# Mutating a nanobody against a DUF2218 domain

A phenylalanine, one of a close pair in a helical part of the target, sat amid a site where greasy side chains mixed with lysines, arginines and histidines. The target was a DUF2218 domain-containing protein from Pseudomonadota, and the binder was a 125-residue nanobody. All structures here are models, and every effect on binding was calculated rather than measured.

Target sequence: MLTSSARFETQNGSKYMQQLFRHFAHKIEVEVDAHHGRATLGPGPLKMEADASGLSVKVSAEDVRGIIEARYIVDKHLVVFAFRDGFSGFAWSLDETALA

Starting nanobody: QVQLVESGGGSVQAGGSLRLSCAASGQDFFIIKVGWFRQAPGKEREGVAALDVLEDSIYYADSVKGRFTVSLDNAKNTVYLQMNSLKPEDTALYYCAAKIVTYDDDGNLTEYYYWGQGTQVTVSA

The predicted pose of the binder on its target:
């Protein structure tokens, strides 16, 4: 599995994360609280963590196309939910852990 | 507050085209779903076309597939319905409707549903 990670600095990370997962819960099983969120998107697992300074995210998928799709799903929702903070997408990195 | 205002309705002969517009005005909102509905006299309102921005899906009623095209210009907050090859049975009052998101006073995201007042489309044989 390939993995991609990012972080966005905001004082509203927990609010945005909870709103995002509440939206996903209409269609898929989610686990979410004030600091952590988990769900399985179509391409693969999604994990988020929120703290006082921001919001961190990790997506996983079988291949690069799945990673791109997972990033798009997360980014397109947060562009809407975090528009007051000017969210314009995460600065994603592709993690090496899937190569082991 | 958000307001939806339709325009572009009118009378045309069968085979003609019309382009409906629905302009959304207000502050601090984002359109996440938008659609067109129509109601002919004595009939129930029916969905014609819809665009779900979050799910990247487009819906068309079977009766308009291939003839109508829905689109959204996010920069202008305006949704369009291009209607080609119009038929007398397309005669109806056409409404736009939108699901939008905005922030409440506590900074929480809230969803609202808005309807336009309607624009008349009349297609003569």
């Amino acid at each position: 599995m390939l993995t991609s990670s990012a972080r966005f600095e905001t004082q509203n990370g927990s609010k945005y994360m909870q709103q995002l997962f509440r939206h996903f819960a209409h269609k898929i099983e989610v686990e979410v609280d004030a600091h952590h969120g988990r769900a399985t998107l179509g391409p693969g697992p999604l994990k988020m963590e929120a703290d006082a300074s921001g919001l961190s995210v990790k997506v996983s998928a079988e291949d690069v196309r799945g990673i791109i799709e997972a990033r798009y799903i997360v980014d397109k929702h947060l562009v809407v939910f975090a528009f007051r903070d000017g969210f314009s997408g995460f600065a994603w990195s592709l993690d090496e852990t899937a190569l082991a | 507050q958000v307001q939806l205002v339709e325009s572009g309705g009118g009378s045309v002969q069968a085979g003609g085209s019309l382009r409906l517009s629905c302009a959304a005005s207000g502050q601090d909102f984002f359109i996440i779903k938008v659609g067109w509905f129509r109601q002919a006299p004595g009939k129930e309102r029916e969905g014609v076309a819809a665009l779900d921005v979050l799910e990247d899906s487009i819906y068309y009623a079977d009766s308009v597939k291939g003839r109508f095209t829905v689109s959204l210009d996010n920069a202008k907050n305006t949704v369009y319905l291009q209607m080609n090859s119009l038929k007398p049975e397309d005669t109806a009052l056409y409404y736009c409707a939108a699901k939008i998101v905005t922030y409440d006073d506590d900074g929480n995201l809230t969803e609202y549903y808005y309807w336009g007042q309607g624009t008349q489309v009349t297609v003569s044989a």

Numbering is sequential along each chain and follows no antibody scheme. That phenylalanine was target F81, which the nanobody reached with CDR3. CDR1 lay against target V79 and V80, while CDR2 met K27, Y72, K76, H77 and V80. Each variant was built on the current lead, the best design up to that point, and compared with it.

## L109H

L109, in the binder's CDR3, rested against target Q19 and F81. The predicted outcome of L109H was a loss of binding, and the starting design remained the lead. The variant could not be placed reliably on the target, so its contacts were unknown. A polar imidazole may be a poorer partner for F81 than an aliphatic side chain.

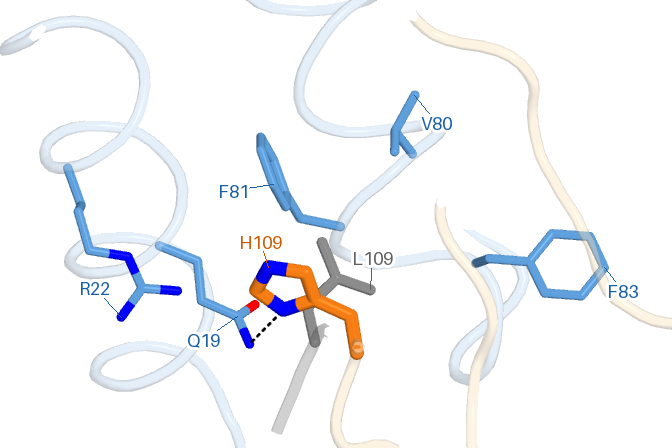
L109H near target Q19 and F81, with the old side chain gray, the new one orange and target residues blue. Only one of the repeated predictions is pictured each time, with dashes for its possible hydrogen bonds; some don't hold up in repeat predictions, and the text doesn't count them.

## L109P

The same leucine beside target Q19 and F81 was changed to proline. Calculations indicated that L109P strongly favored complex formation, and it became the current lead.

P109 kept both partners and added target K15 and Y16. Binder D28, V101 and N108 gained contacts with target F83, F81 and K15, respectively, although binder L54 lost target V80. The compact ring probably fitted this surface well while restraining the loop.

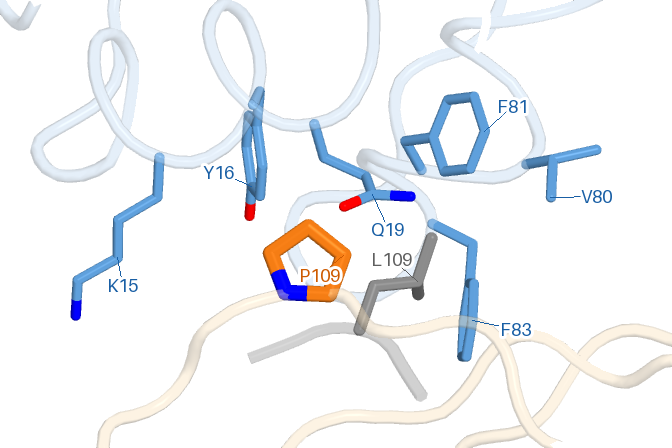
L109P with target K15, Y16, Q19 and F81.

## D56G

D56, in CDR2, hydrogen-bonded to target Y72 and formed a salt bridge with K76. The D56G sequence was predicted to bind about as tightly as the lead and was not kept. Glycine made no lasting contact, binder I32 lost target V80, and binder E55 lost its salt bridge to target K27. Exposed polar contacts like these may earn little more than they cost in displaced water.

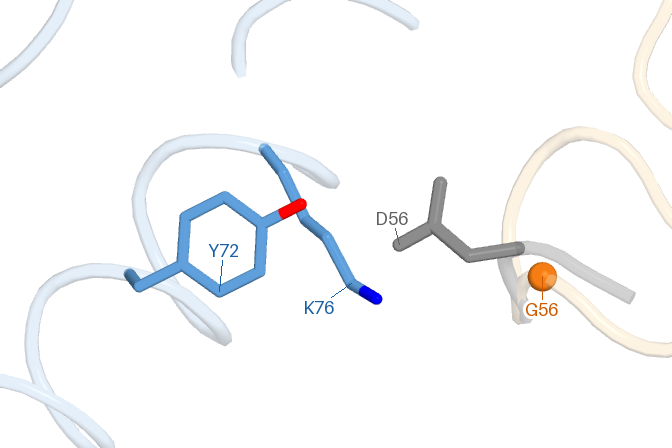
D56G beside target Y72 and K76.

## F30E

F30, in CDR1, lay against target V80 and F83. The computed interface of F30E was much worse than the lead's, and the mutation was dropped. No trustworthy pose emerged. A short, charged side chain probably offered this hydrophobic patch too little nonpolar surface.

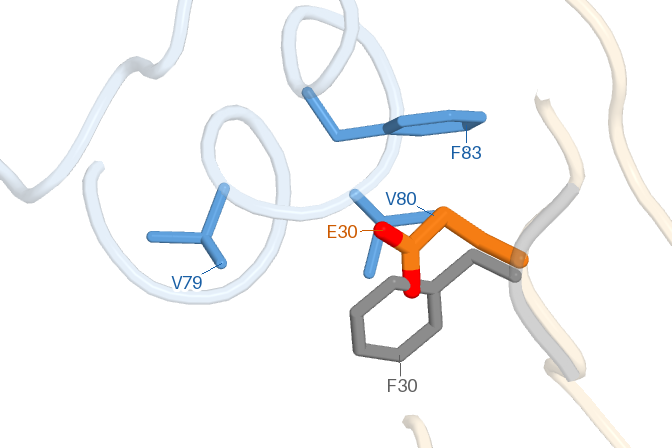
F30E laid onto the earlier design's pose, near target V79, V80 and F83.

## Y103F

Y103, in CDR3, leaned on target F83 and R84 and hydrogen-bonded to the backbone of F81, F83 and R84. In the Y103F variant, modelled binding was far weaker, so tyrosine stayed. The binding mode became uncertain. Since only the hydroxyl had been removed, its hydrogen bonds were probably anchoring the loop.

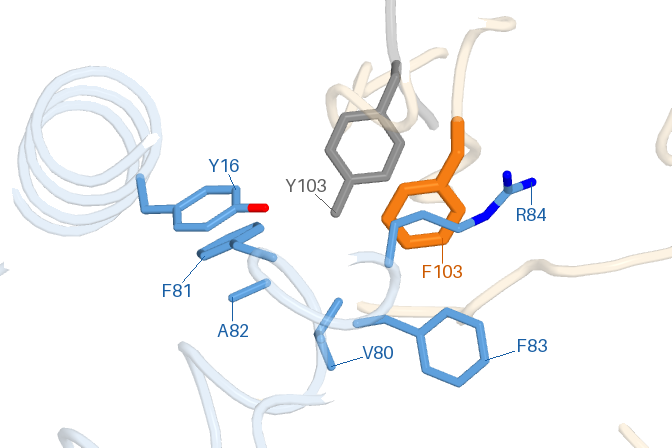
Y103F with target F81, F83 and R84.

## D56E

Binder D56, the partner of target Y72 and K76, was lengthened to glutamate. The predicted result was a gain in binding, and D56E joined L109P in the current lead.

E56 kept the hydrogen bond to Y72 and also packed against that residue, though this model showed no salt bridge to K76. Since removing the aspartate had changed little, the benefit likely came from the extra methylene reaching the tyrosine.

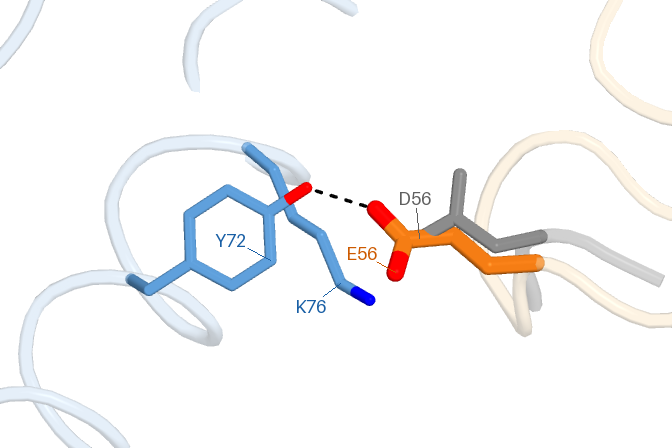
D56E beside target Y72 and K76.

## P109I

Binder P109 touched target K15, Y16, Q19 and F81. By calculation, P109I strongly disfavored complex formation, and proline was retained. Isoleucine held the last three partners but missed K15. Binder N108 also lost K15, and binder E111 lost F81. Hydrophobicity alone seemed insufficient, pointing to proline's shape or backbone constraint.

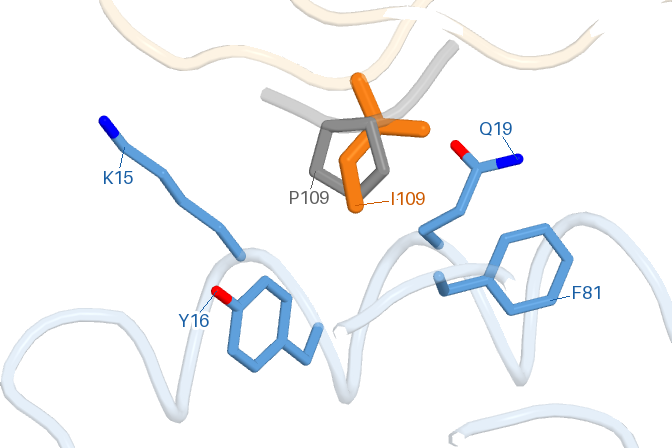
P109I with target K15, Y16, Q19 and F81.

## G107R

G107, in CDR3, only grazed target K15 and R84. The G107R sequence was predicted to bind much more loosely and was set aside. Arginine touched R84 and formed a salt bridge with target D85, but binder P109 lost target K15. The new ion pair apparently could not offset a disturbance of the loop, which may need glycine's small size or flexibility.

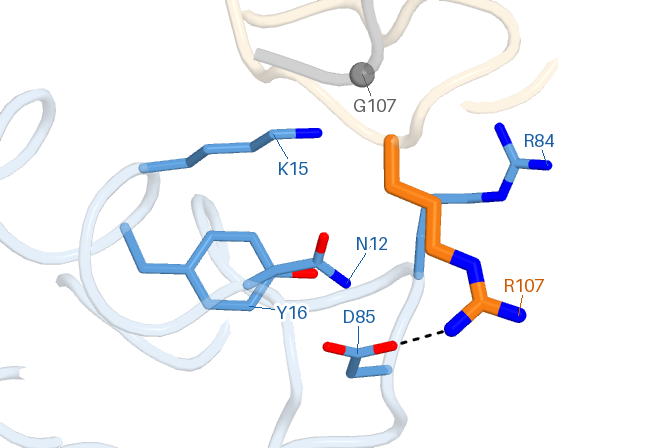
G107R among target K15, R84 and D85.

## D28F

In the current lead, D28 of CDR1 touched target F83 and formed a salt bridge with R84. The computed interface of D28F was worse, so aspartate stayed. The phenyl ring found no stable partner, although binder Y103 gained target Y16. Losing the charge pairing with R84 was a plausible cause.

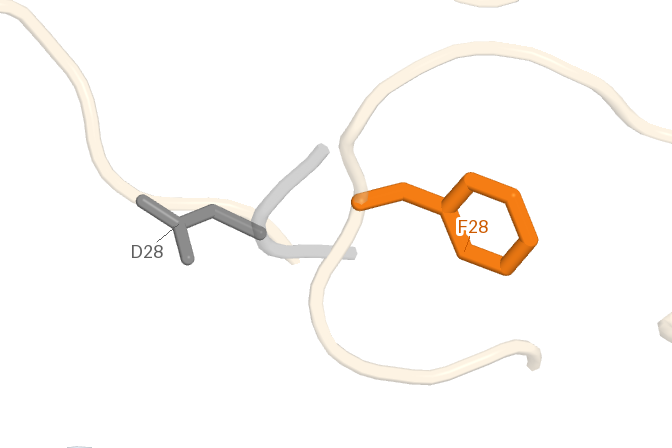
D28F with the old binder laid onto the new pose and no target residue close enough to draw.

## F30R

Binder F30, resting on target V80 and F83, was replaced with arginine. Modelled binding was stronger, and F30R was carried forward with D56E and L109P.

R30 packed against the same residues, and binder Y103 gained target Y16. Arginine's long aliphatic stem could plausibly cover the patch while leaving its charge in water, which the shorter glutamate would struggle to do. The contacts did not fully explain its advantage over phenylalanine.

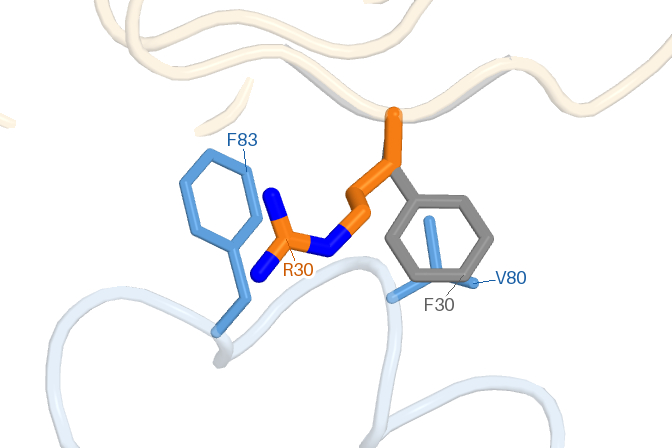
F30R against target V80 and F83.

## Y103D

Binder Y103 now packed against target Y16, F83 and R84, alongside its hydrogen bonds to the target backbone. The predicted outcome of Y103D was a large loss of binding, and the lead was unchanged. Aspartate contacted only R84, forming a salt bridge. Binder D28 gained packing against R84, while binder P109 lost target K15. An ion pair seemed a poor exchange for the ring and hydroxyl.

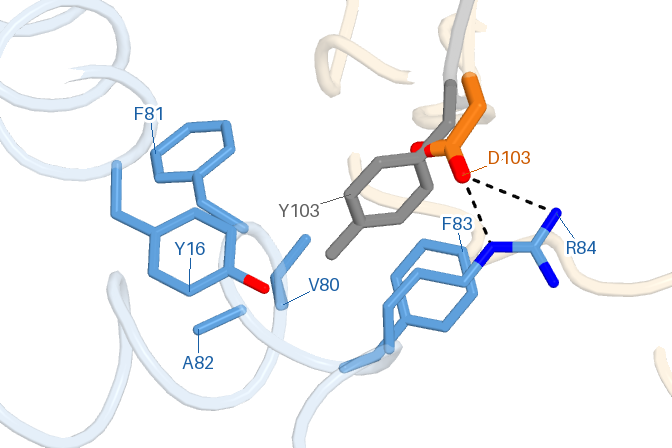
Y103D with target Y16, F81, F83 and R84.

## L54H

L54, in CDR2, hydrogen-bonded through its backbone to target K76 and packed against H77. Calculations indicated that L54H strongly disfavored the complex, and it was discarded. Histidine kept both interactions and added target V80 and F81, so the contacts did not explain the loss. Burying a polar ring against these nonpolar residues may have been costly.

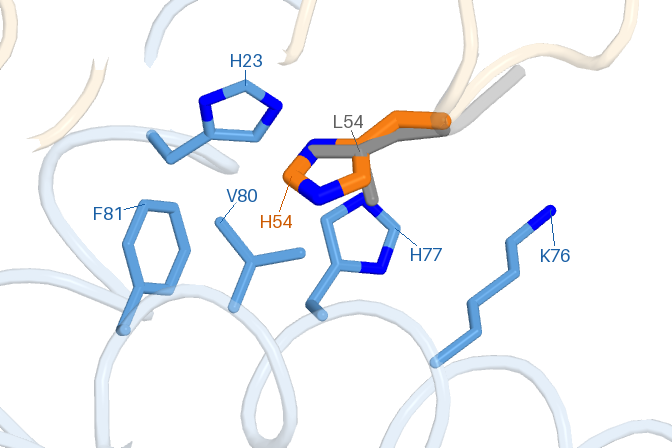
L54H with target K76, H77, V80 and F81.

## L54Q

The same leucine, next to target K76 and H77, was changed to glutamine. This sequence was expected to bind much more loosely, so leucine remained. Its pose was too uncertain for contacts to be assigned. As with histidine, polarity may have been the problem.

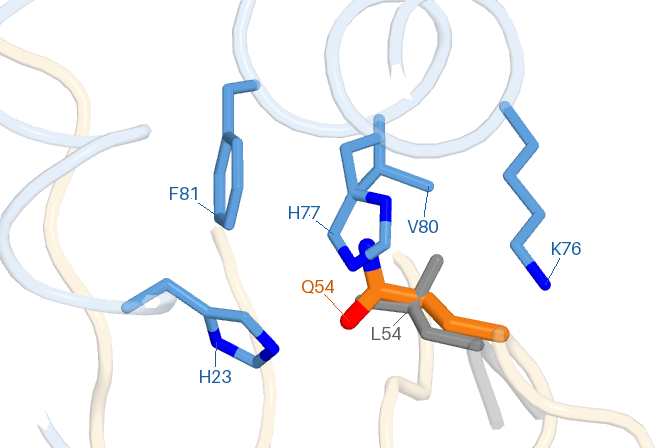
L54Q laid onto the earlier design's pose, near target K76, H77 and V80.

## Y103R

Arginine replaced binder Y103, which had joined target Y16, F83 and R84 and the nearby backbone. The computed interface was far worse, and the variant was dropped. R103 touched only target R84, bringing like charges together. Binder D106 lost its backbone hydrogen bond to target K15, and binder P109 lost target K15 and F81. Repulsion probably compounded the loss of the tyrosine.

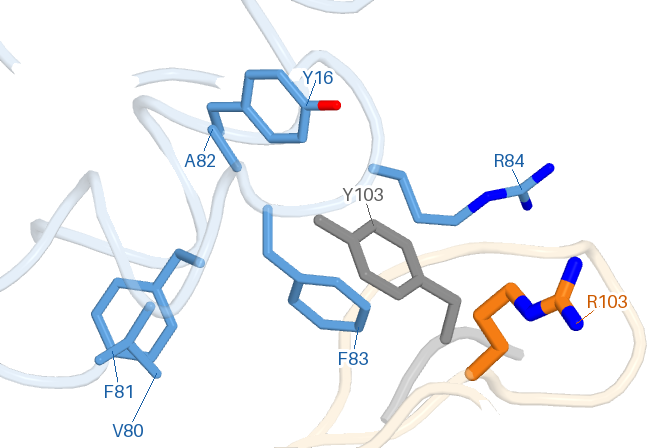
Y103R with target Y16, F81, F83 and R84.

## G107I

Binder G107, in slight contact with target K15 and R84, was changed to isoleucine. Modelled binding was much weaker, and glycine was kept. I107 packed against K15 and binder D28 against R84, but binder Y103 lost target Y16 and its hydrogen bonds to the F83 and R84 backbone. Like arginine, this bulky residue seemed to unseat its neighbors in CDR3.

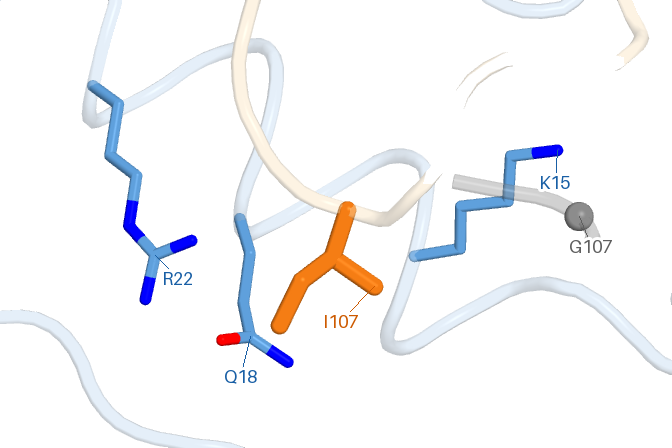
G107I with the old binder laid onto the new pose, near target K15, Q18 and R22.

## E111H

E111, in CDR3, hydrogen-bonded to target Q19 and H23 and packed against H23 and F81. A large loss of binding was predicted for E111H, which was not adopted. Histidine retained only Q19, while binder R30 lost target V80 and binder P109 lost target F81. Glutamate's reach and carboxylate probably let it bridge the two polar partners.

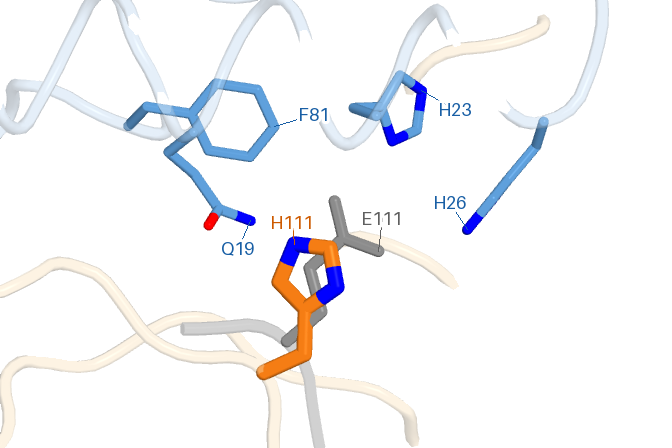
E111H with target Q19, H23 and F81.

## K99L

K99, in CDR3, merely brushed target H26. Calculations indicated that K99L was roughly neutral toward complex formation, and the lead stood. Leucine had no persistent target contact, and binder P109 lost target F81. The position appeared peripheral to the interface.

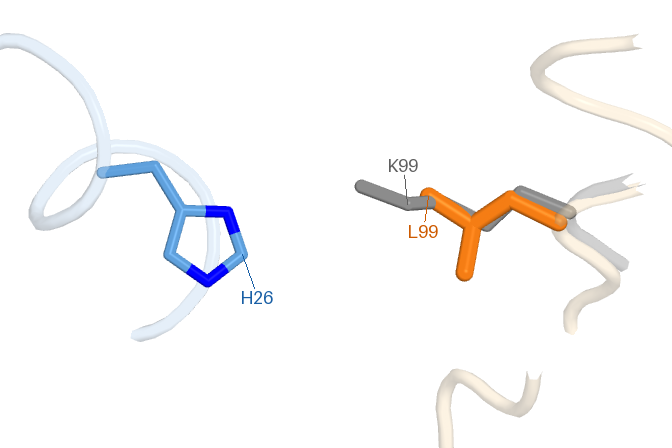
K99L near target H26.

## Y103L

Leucine replaced binder Y103, with its packing on target Y16, F83 and R84 and its bonds to the target backbone. The sequence was predicted to bind far more loosely and was not kept. L103 still touched F83 and R84 but made no hydrogen bonds. Binder G107 gained a backbone hydrogen bond to R84, while binder P109 lost target K15. As with phenylalanine, nonpolar bulk seemed unable to stand in for the hydroxyl.

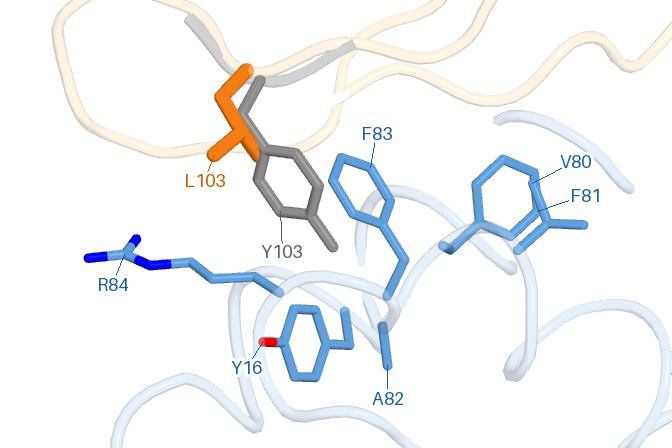
Y103L with target Y16, F81, F83 and R84.

## L54T

Binder L54, bonded to target K76 and packed against H77, was shortened to threonine. The computed interface was worse, so the lead was unchanged. T54 kept the backbone hydrogen bond but lost H77, which instead hydrogen-bonded to binder E55. Binder R30 and I32 both lost target V80. Threonine was probably too small and polar to replace leucine's packing.

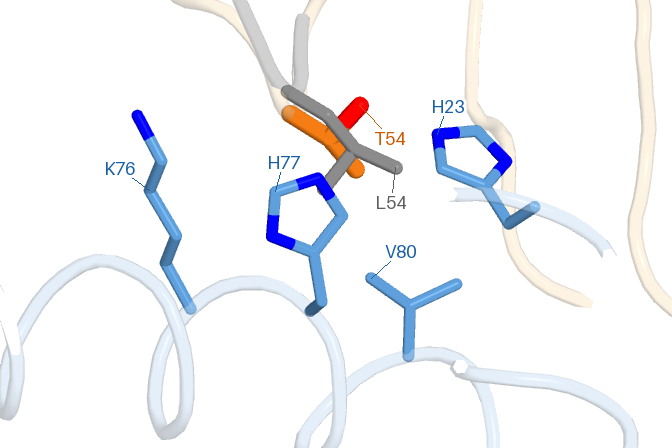
L54T with target K76, H77 and V80.

## The resulting design

The best design was F30R+D56E+L109P, predicted to bind far better than the starting nanobody. Its interface was modelled with confidence, and in that model binder E56 also formed a salt bridge with target K76.

Final nanobody: QVQLVESGGGSVQAGGSLRLSCAASGQDFRIIKVGWFRQAPGKEREGVAALDVLEESIYYADSVKGRFTVSLDNAKNTVYLQMNSLKPEDTALYYCAAKIVTYDDDGNPTEYYYWGQGTQVTVSA

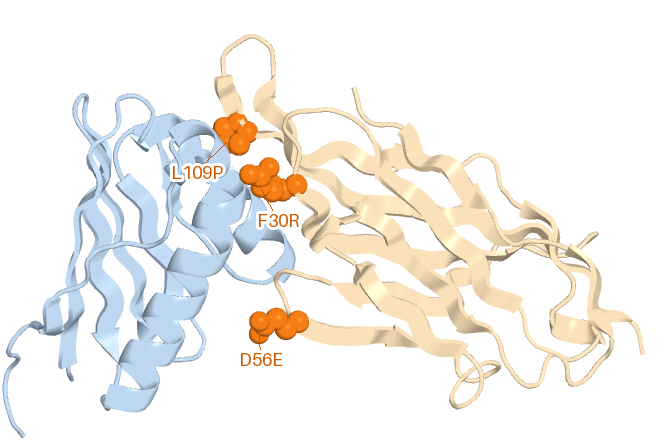
The whole final complex, with the target pale blue, the binder pale orange and side chains differing from the start as orange spheres.

## What this target wants from a binder

The predictions favored a CDR3 fitted closely around target F81. They called for tyrosine at binder position 103, with its ring against target Y16, F83 and R84 and its hydroxyl available to the backbone. Proline at 109 best covered target K15, Y16, Q19 and F81. Glycine was preferred at 107, and glutamate at 111 to bridge target Q19 and H23.

In CDR1, the models favored aspartate at 28, near target F83 and R84, and a long side chain over target V80 and F83 at 30, where arginine beat phenylalanine. In CDR2, they favored nonpolar leucine at 54 against target H77, and glutamate at 56 to reach Y72. Position 99 appeared to matter little.

The predictions argued against replacing Y103, adding bulk at 107, placing glutamate at 30, or putting polar residues at 54 or histidine at 109 or 111. New contacts, even salt bridges, did not improve computed binding when they came at the expense of the CDR3 fit.